# Designing a nanobody against a UPF0235 protein

The target is UPF0235 protein A2Y07_10815 from Planctomycetota, or possibly one domain of it.

Target sequence: MGDAVEQAGSDVIINLKIVPGSSKTAISGLLDGRLKIKIAAPPEKGKANECLIDFLAGRLGVKKNDLSVISGQTSPVKQVRACCVTVEKVRQKLGL

Its site is built from strands and loops, including Gln7 to Asp11, Ile13, Ile70, Arg81 and Cys83 to Thr86, with Asp66 and Lys89 in helices. The binder is a nanobody, numbered sequentially along its chain rather than by an antibody scheme.

Starting binder: QVQLVETGGGLVQAGGSLRLSCAASGNISSFAAMGWYRQAPGKQRELVAAISSTGKTGYADSVQGRFTISRDNAKNAVYLQMNSLTPEDTAVYFCNARDPSTSRNPTAGLYWGQGTQVTVSS

Computed backbone of the complex, before any changes:
């Protein structure tokens, strides 16, 4: 069963679907077992990833360096690793 | 080959303390994250505490304020100070570590110890 967030050792993997070019960055629900996030950034290289990381860091209460895009650097289907957090806390912070 | 070895488990009365240690051996680079899981009989393994190479920590709510994780980066070692223990803390405790790989596989570079028993009697 696909889950949008998973515990992988000491880290949480966040499975995402990104919609760039939106007016506001916001979580917009689940899509195919991925957390759908609208991104208020142009689709240009790296801009959407920067916005995504800033949003998640703020939402999770972690530093940007605690997050990394580990899959889908140039794809709307992405995985982000959150270092040293429990999956329960990530679900709580993301409203899941 | 990387091997994680846990020590410090044992039997302790409720309210007591134990300190777990875990050290890595083998030909390894520094770990990006280290942590402790536990598994009680009939339950799923759960993350108890984690610490990054820069000192960021995370704890399960059930141990927050009672357990303290720390690490020694030079030794690739991680420690868990467990205070105010209760019988609900009885479990096998496993050390976990992740190397700094940028692999797209989220389970790549994960290493596990064999576990050490902690038993808290009433």
């Amino acid at each position: 069963m696909g889950d949008a967030v998973e515990q992988a050792g000491s880290d949480v993997i966040i499975n995402l679907k990104i919609v760039p070019g939106s007016s506001k960055t916001a979580i917009s629900g689940l899509l195919d077992g991925r957390l759908k996030i609208k991104i208020a950034a142009p689709p240009e290289k790296g801009k959407a990833n920067e916005c995504l990381i800033d949003f998640l860091a703020g939402r999770l209460g972690v530093k940007k360096n605690d997050l990394s895009v580990i899959s889908g650097q140039t794809s709307p289907v992405k995985q982000v690793r959150a270092c040293c957090v429990t999956v329960e806390k990530v679900r709580q912070k993301l409203g899941l | 080959q990387v091997q994680l070895v846990e020590t410090g488990g044992g039997l302790v009365q409720a309210g007591g303390s134990l300190r777990l240690s875990c050290a890595a051996s083998g030909n390894i680079s520094s770990f990006a994250a280290m942590g402790w899981y536990r598994q009680a009989p009939g339950k799923q393994r759960e993350l108890v505490a984690a610490i990054s190479s820069t000192g960021k920590t995370g704890y399960a709510d059930s141990v927050q304020g009672r357990f303290t994780i720390s690490r020694d980066n030079a030794k690739n070692a991680v420690y868990l100070q467990m205070n105010s223990l209760t019988p609900e803390d009885t479990a096998v405790y496993f050390c976990n570590a992740r190397d700094p790989s940028t692999s797209r596989n989220p389970t790549a570079g994960l290493y596990w110890g064999q576990g050490t028993q902690v038993t808290v009697s009433s």

All structures and outcomes here are computed, not measured, and reflect how a model rates each variant's interface. Each mutant is made from the running best and compared with it.

## CDR2 and CDR3

What happens when the binder takes T57I and T102G together? Thr57 in CDR2 grazes target Cys84, and Thr102 in CDR3 has no lasting contact. The mutant is a better predicted binder and becomes the running best. Ile57 and Gly102 make no new contacts, so the interface offers no clear explanation.

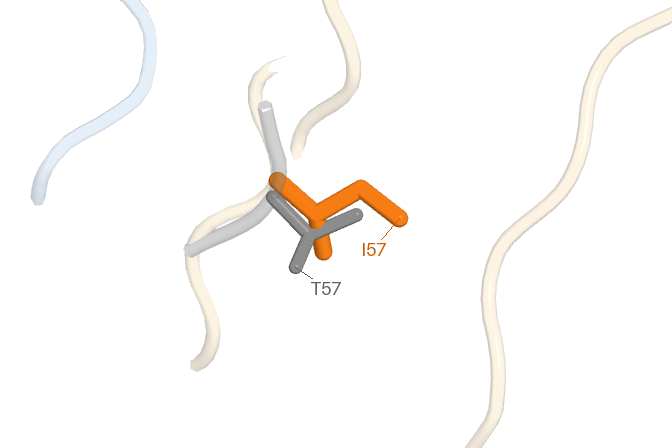
T57I, with no target residue near enough to draw; close-ups show old side chains gray, new ones orange and target residues blue. Each close-up shows one of several predicted models, with close polar atoms joined by dashes; the text follows the consensus of the predictions, so the two can differ.

How do N105S and L110I in CDR3 fare? Asn105 has no steady partner, while Leu110 rests on target Gly9. The pair comes out ahead in the prediction and is carried forward. Ile110 only brushes target Ala8 and Gly9, but Ser105's backbone hydrogen-bonds to target Arg81, and binder Lys56 now packs against target Val62. These contacts may help, though neither substitution can be credited alone.

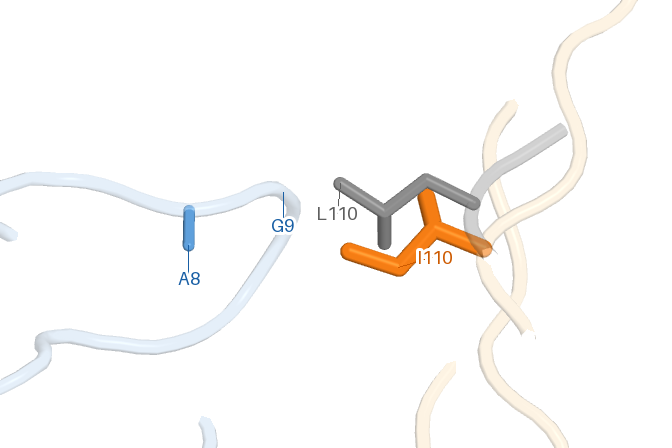
L110I beside target Ala8 and Gly9.

What does I51Y do in CDR2, where Ile51 skims target Cys84? It gives a far poorer predicted binder. Tyr51 touches just as lightly, while binder Lys56 shifts its packing from target Val62 to Cys84. Position 51 usually faces into a nanobody's fold, so a different shape there may disturb the loop.

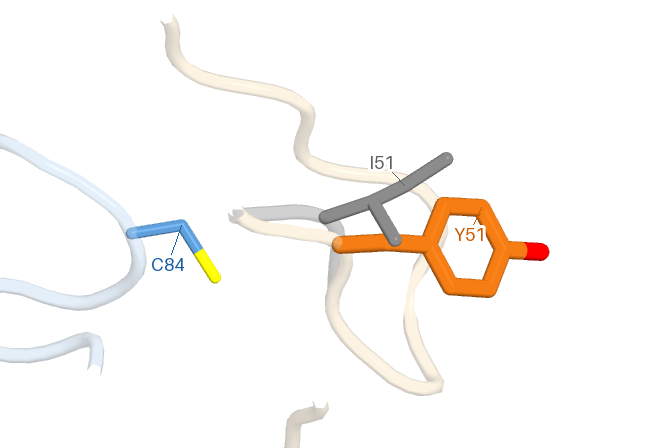
I51Y near target Cys84.

What about S103R, at a CDR3 serine that grazes target Ile70? The prediction is essentially unchanged, and Ser103 stays. Arg103 only brushes target Ile70 and Arg81, suggesting a peripheral position with room to spare.

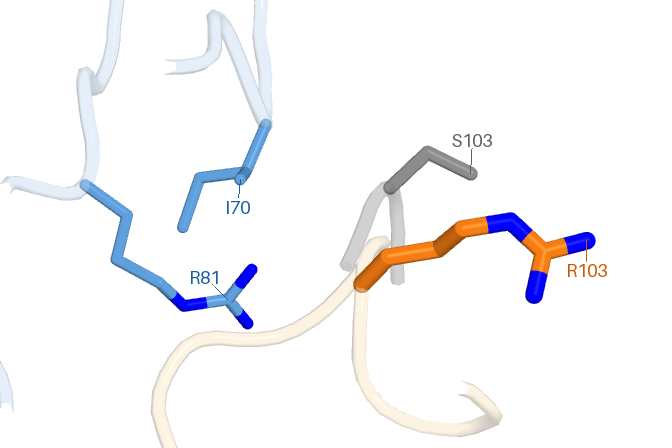
S103R with target Ile70 and Arg81.

How does CDR2 respond to I51P with K56Q? Ile51 lightly touches target Cys84, while Lys56 packs on target Val62 and Asp66 and hydrogen-bonds to the Cys84 backbone. This mutant falls far behind in the prediction, with no reliable binding arrangement. Proline may distort the backbone, and glutamine lacks lysine's reach and charge; either could be responsible.

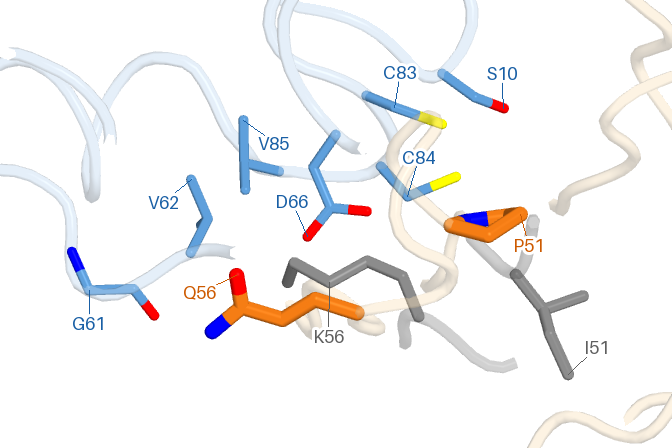
K56Q and I51P laid onto the earlier design's pose, with target residues including Val62, Asp66 and Cys84.

What follows from N96T, at the base of CDR3, where Asn96 hydrogen-bonds to target Ser10? The result is a better predicted binder and the new running best. Yet Thr96 has no steady contact, and binder Ser105 loses its bond to target Arg81. The contacts do not explain the gain; perhaps a branched side chain suits the strand supporting the loop.

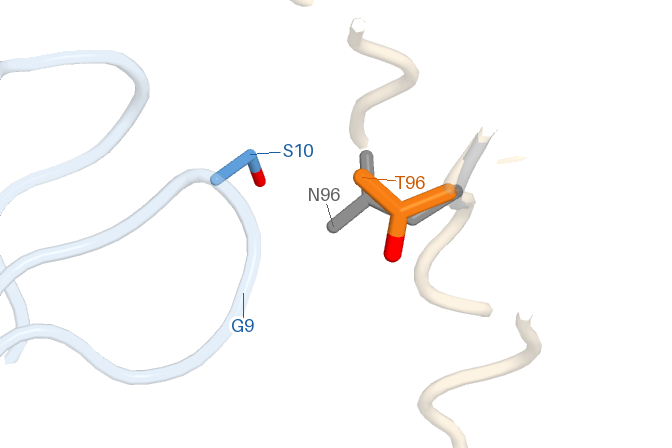
N96T near target Gly9 and Ser10.

## Around target Asp11 and Cys84

What is the effect of I57R with R98E? Ile57 grazes target Cys84; Arg98 in CDR3 forms a salt bridge with target Asp11 and packs on target Arg81 despite their like charges. In the prediction, the mutant comes out far behind. Arg57 remains a glancing contact, while Glu98 packs on target Gly9 and hydrogen-bonds to Ser10. Losing the Asp11 bridge is a plausible cause, though Arg57 may contribute.

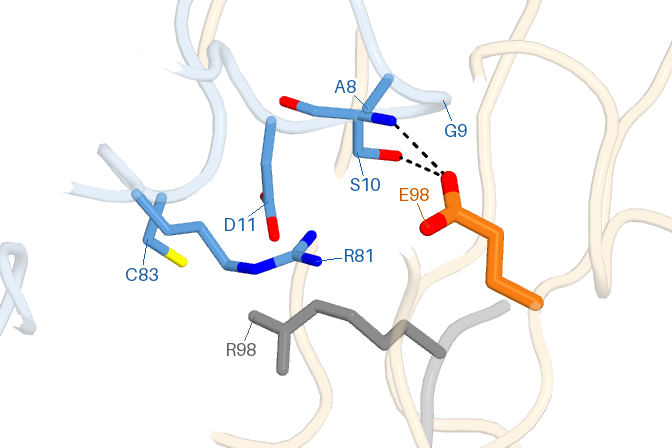
R98E with target residues including Gly9, Ser10, Asp11 and Arg81.

Where do A50F and G102S lead? Ala50 in CDR2 sits against target Ser10 and Cys84, and in the current running best Gly102's backbone hydrogen-bonds to target Arg81. They yield a much poorer predicted binder. Ser102 loses that bond. Phe50 additionally reaches target Val85 and Thr86, but binder Leu47 leaves target Ser10 and binder Lys56 rearranges. The ring may be wedging a snug interface apart.

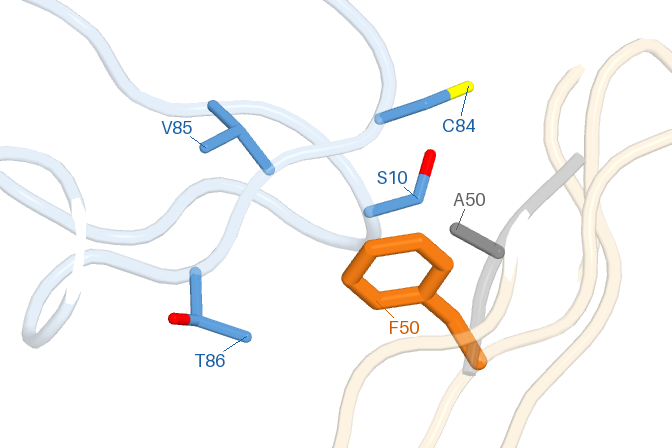
A50F against target Ser10, Cys84, Val85 and Thr86.

How do I51L and S52D compare? Both original CDR2 residues skim target Cys84, and Ser52 also skims Cys83. The pair lands far behind in the prediction. Leu51 touches as lightly as before, while Asp52 packs on both cysteines but lies near target Asp66. Binder Lys56 gains a salt bridge to Asp66 and loses its Val62 contact and Cys84 backbone bond. Charge repulsion or a reshaped loop could account for the drop.

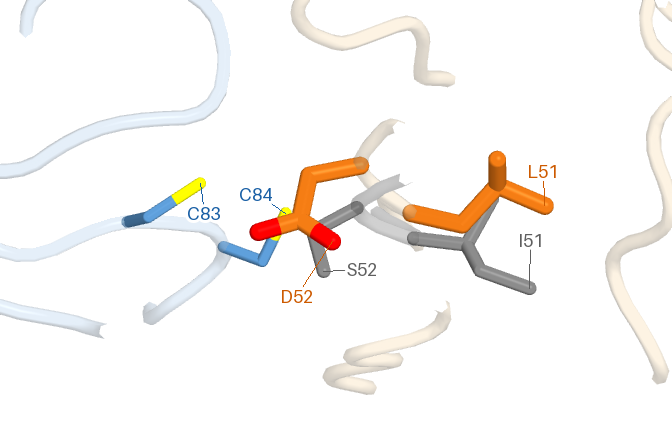
S52D and I51L beside target Cys83 and Cys84.

What does A33T do in CDR1? Ala33 lightly touches target Ser10, Asp11, Cys83 and Cys84. This single substitution makes a far poorer predicted binder. Thr33 no longer touches Asp11, and binder Lys56 again loses target Val62 and the Cys84 backbone bond. There seems to be little room here for anything larger than alanine.

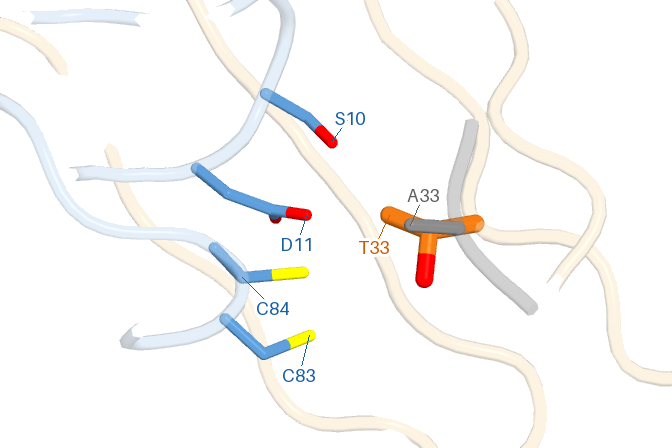
A33T amid target Ser10, Asp11, Cys83 and Cys84.

## The CDR2 edge and neighboring loops

What comes of K56W with R104L? Lys56 contacts target Val62, Asp66 and Cys84, while Arg104 in CDR3 grazes target Ile70. The mutant trails by a wide margin in the prediction. Trp56 keeps the packing but loses the Cys84 backbone bond, and Leu104 has no stable contact. Packing alone may not replace lysine's charged tip, although both substitutions remove a positive charge.

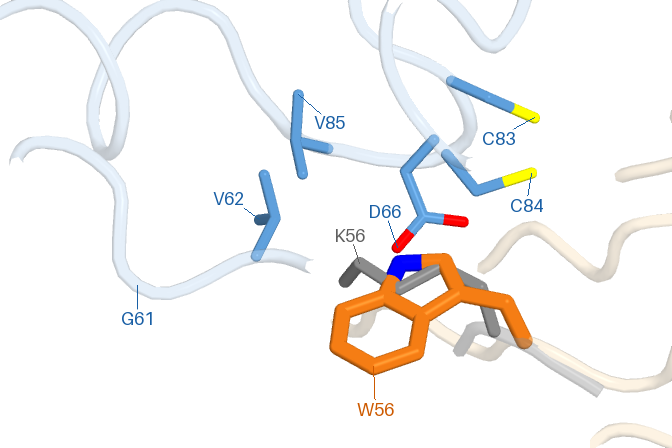
K56W with target residues including Val62, Asp66 and Cys84.

And K56Y with R98W? These replace the lysine bonded to target Cys84 and the arginine paired with target Asp11. Predicted binding is far poorer, and the model finds no convincing placement for the nanobody. Exchanging two charged anchors for aromatic rings probably removes interactions that orient it.

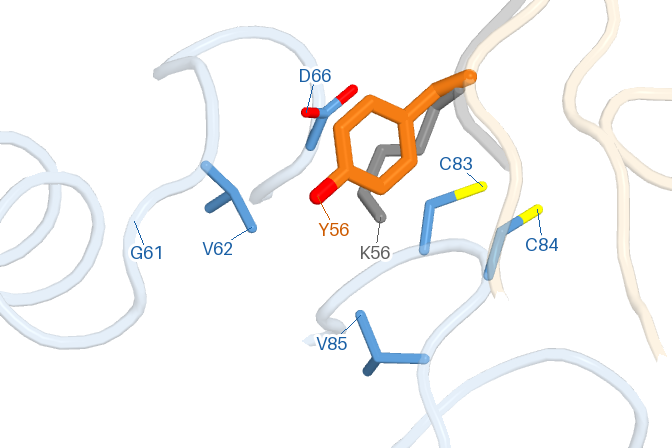
K56Y laid onto the earlier design's pose, near target Val62, Asp66 and Cys84.

How does G58D fare alongside S105G? Gly58 in CDR2 just touches target Cys84, and Ser105 just touches target Arg81. The combination comes out well behind in the prediction, a large loss. Still, Asp58 packs on target Val85, hydrogen-bonds to Thr86 and forms a salt bridge with Lys89, while Gly105's backbone bonds to Arg81. Binder Trp112 loses target Gly9, but the contacts otherwise look favorable and leave the result unexplained.

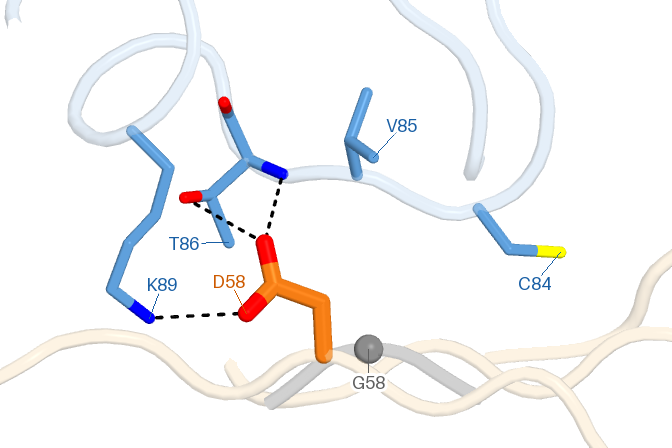
G58D with target Cys84, Val85, Thr86 and Lys89.

What happens with S52Y and S105D? Ser52 grazes target Cys83 and Cys84, and Ser105 grazes target Arg81. This is a far poorer predicted binder, with no dependable pose. Tyrosine may be too bulky beside the cysteines, but aspartate's share is unknown.

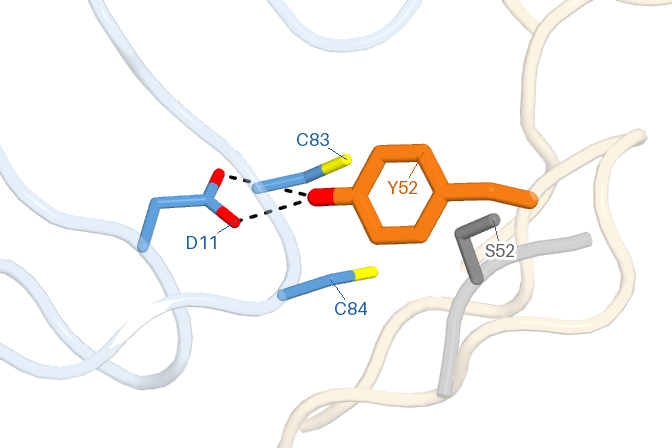
S52Y near target Asp11, Cys83 and Cys84.

What of I51V and S52T, two residues that skim target Cys84? Together they fall far behind in the prediction. Val51 still touches lightly and Thr52 packs on Cys84, but binder Lys56 loses target Val62 and the Cys84 backbone bond. Even one methyl group removed and another added may be enough to reposition CDR2.

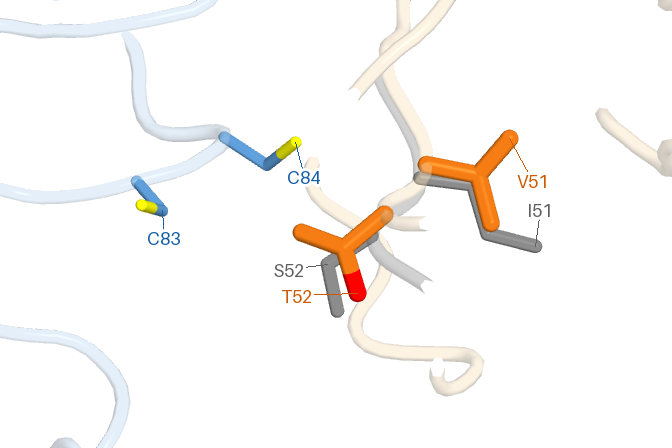
S52T and I51V beside target Cys83 and Cys84.

How does the binder respond to A33M and G58P? Both original residues brush target Cys84, and Ala33 also brushes target Ser10, Asp11 and Cys83. The mutant is a much poorer predicted binder, and its position on the target is uncertain. Methionine may crowd the spot where threonine fared badly, and proline may strain the backbone.

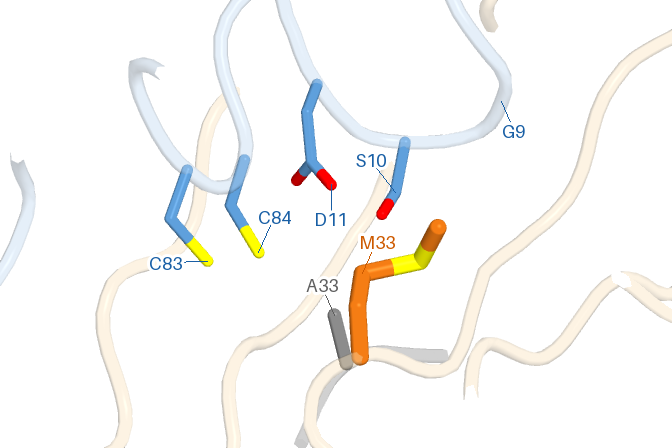
A33M laid onto the earlier design's pose, with target Gly9, Ser10, Asp11, Cys83 and Cys84.

What does S52D do when paired with S103Q? Ser52 skims the target's Cys83 and Cys84, and Ser103 now skims target Ile70 and Arg81. The prediction puts this mutant far behind. Gln103 keeps those light contacts, while Asp52 again packs on the cysteines near target Asp66 and binder Lys56 rearranges. Since position 103 tolerated arginine, Asp52 is the likelier cause.

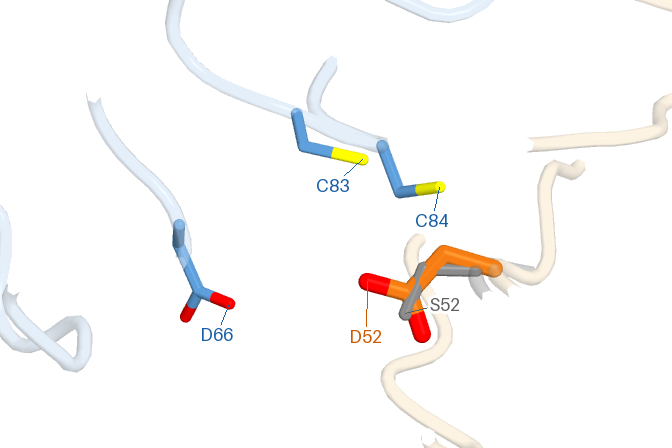
S52D with target Asp66, Cys83 and Cys84.

## CDR3 beside target Arg81

What does G102T change, given that Gly102's backbone bonds to target Arg81? The mutant comes out about level in the prediction, and glycine stays. Thr102, the starting residue, has no steady contact, so that bond appears dispensable. This hints that T57I drove the first gain, although the background has since changed.

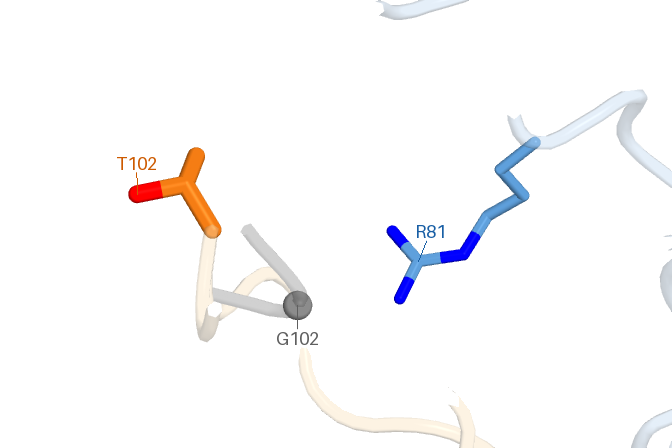
G102T near target Arg81.

How do R98W and S105Y fare? Arg98 pairs with target Asp11 and packs on target Arg81, which Ser105 grazes. The outcome is a far poorer predicted binder. Trp98 packs on target Gly9 instead, binder Trp112 loses that contact, and Tyr105 finds no steady partner. As with glutamate at 98, the missing salt bridge is a likely contributor, though Tyr105 is never tested alone.

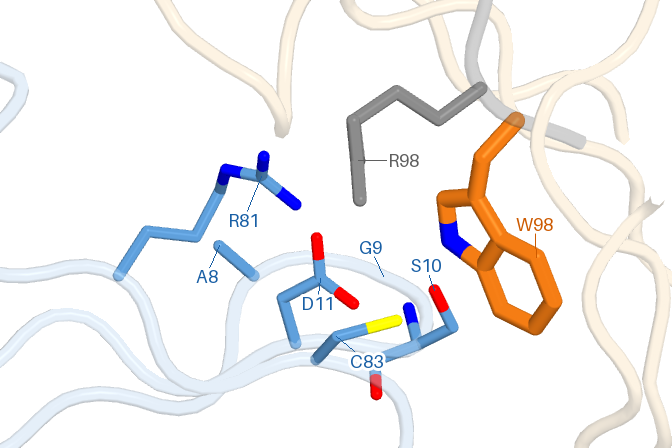
R98W with target residues including Gly9, Asp11 and Arg81.

## What this target wants from a binder

The best design overall carries T57I, N96T, T102G, N105S and L110I. It is a far better predicted binder than the start, with a confidently modelled interface.

Final binder: QVQLVETGGGLVQAGGSLRLSCAASGNISSFAAMGWYRQAPGKQRELVAAISSTGKIGYADSVQGRFTISRDNAKNAVYLQMNSLTPEDTAVYFCTARDPSGSRSPTAGIYWGQGTQVTVSS

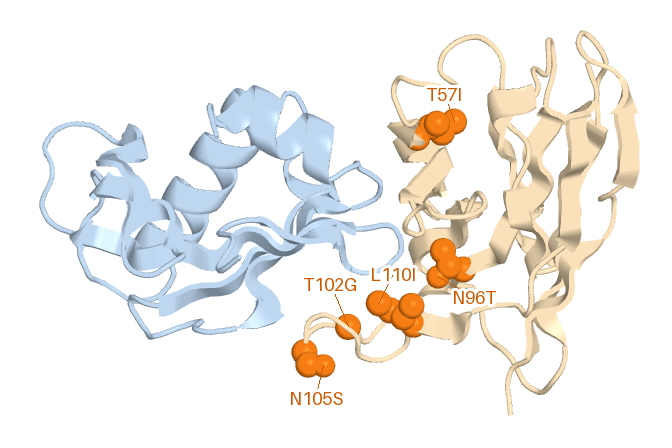
The final complex, with the target pale blue, the binder pale orange and side chains that differ from the start as orange spheres.

The predictions favor keeping two long, positive binder side chains: Arg98 paired with target Asp11, and Lys56 lying across target Val62 and Asp66 while bonding to the Cys84 backbone. Both were replaced only alongside other substitutions, so their importance is inferred.

Several contacts were never tested directly. Binder Tyr37 and Trp112 pack on target Gly9, Leu47 on target Gln7, Ser10 and Thr86, and Pro106 on target Ile13, while binder Asp61 pairs with target Lys89.

Near target Cys83 and Cys84, the predictions favor small binder residues (Ala33, Ala50, Ser52 and Gly58), with isoleucine at 51 and 57. In CDR3 they favor threonine over asparagine at 96 and the Ser105 and Ile110 pair, while 102 and 103 allow some variation. They disfavor added bulk against the cysteines, a negative charge near target Asp66, and extra contacts that come at the cost of the existing fit.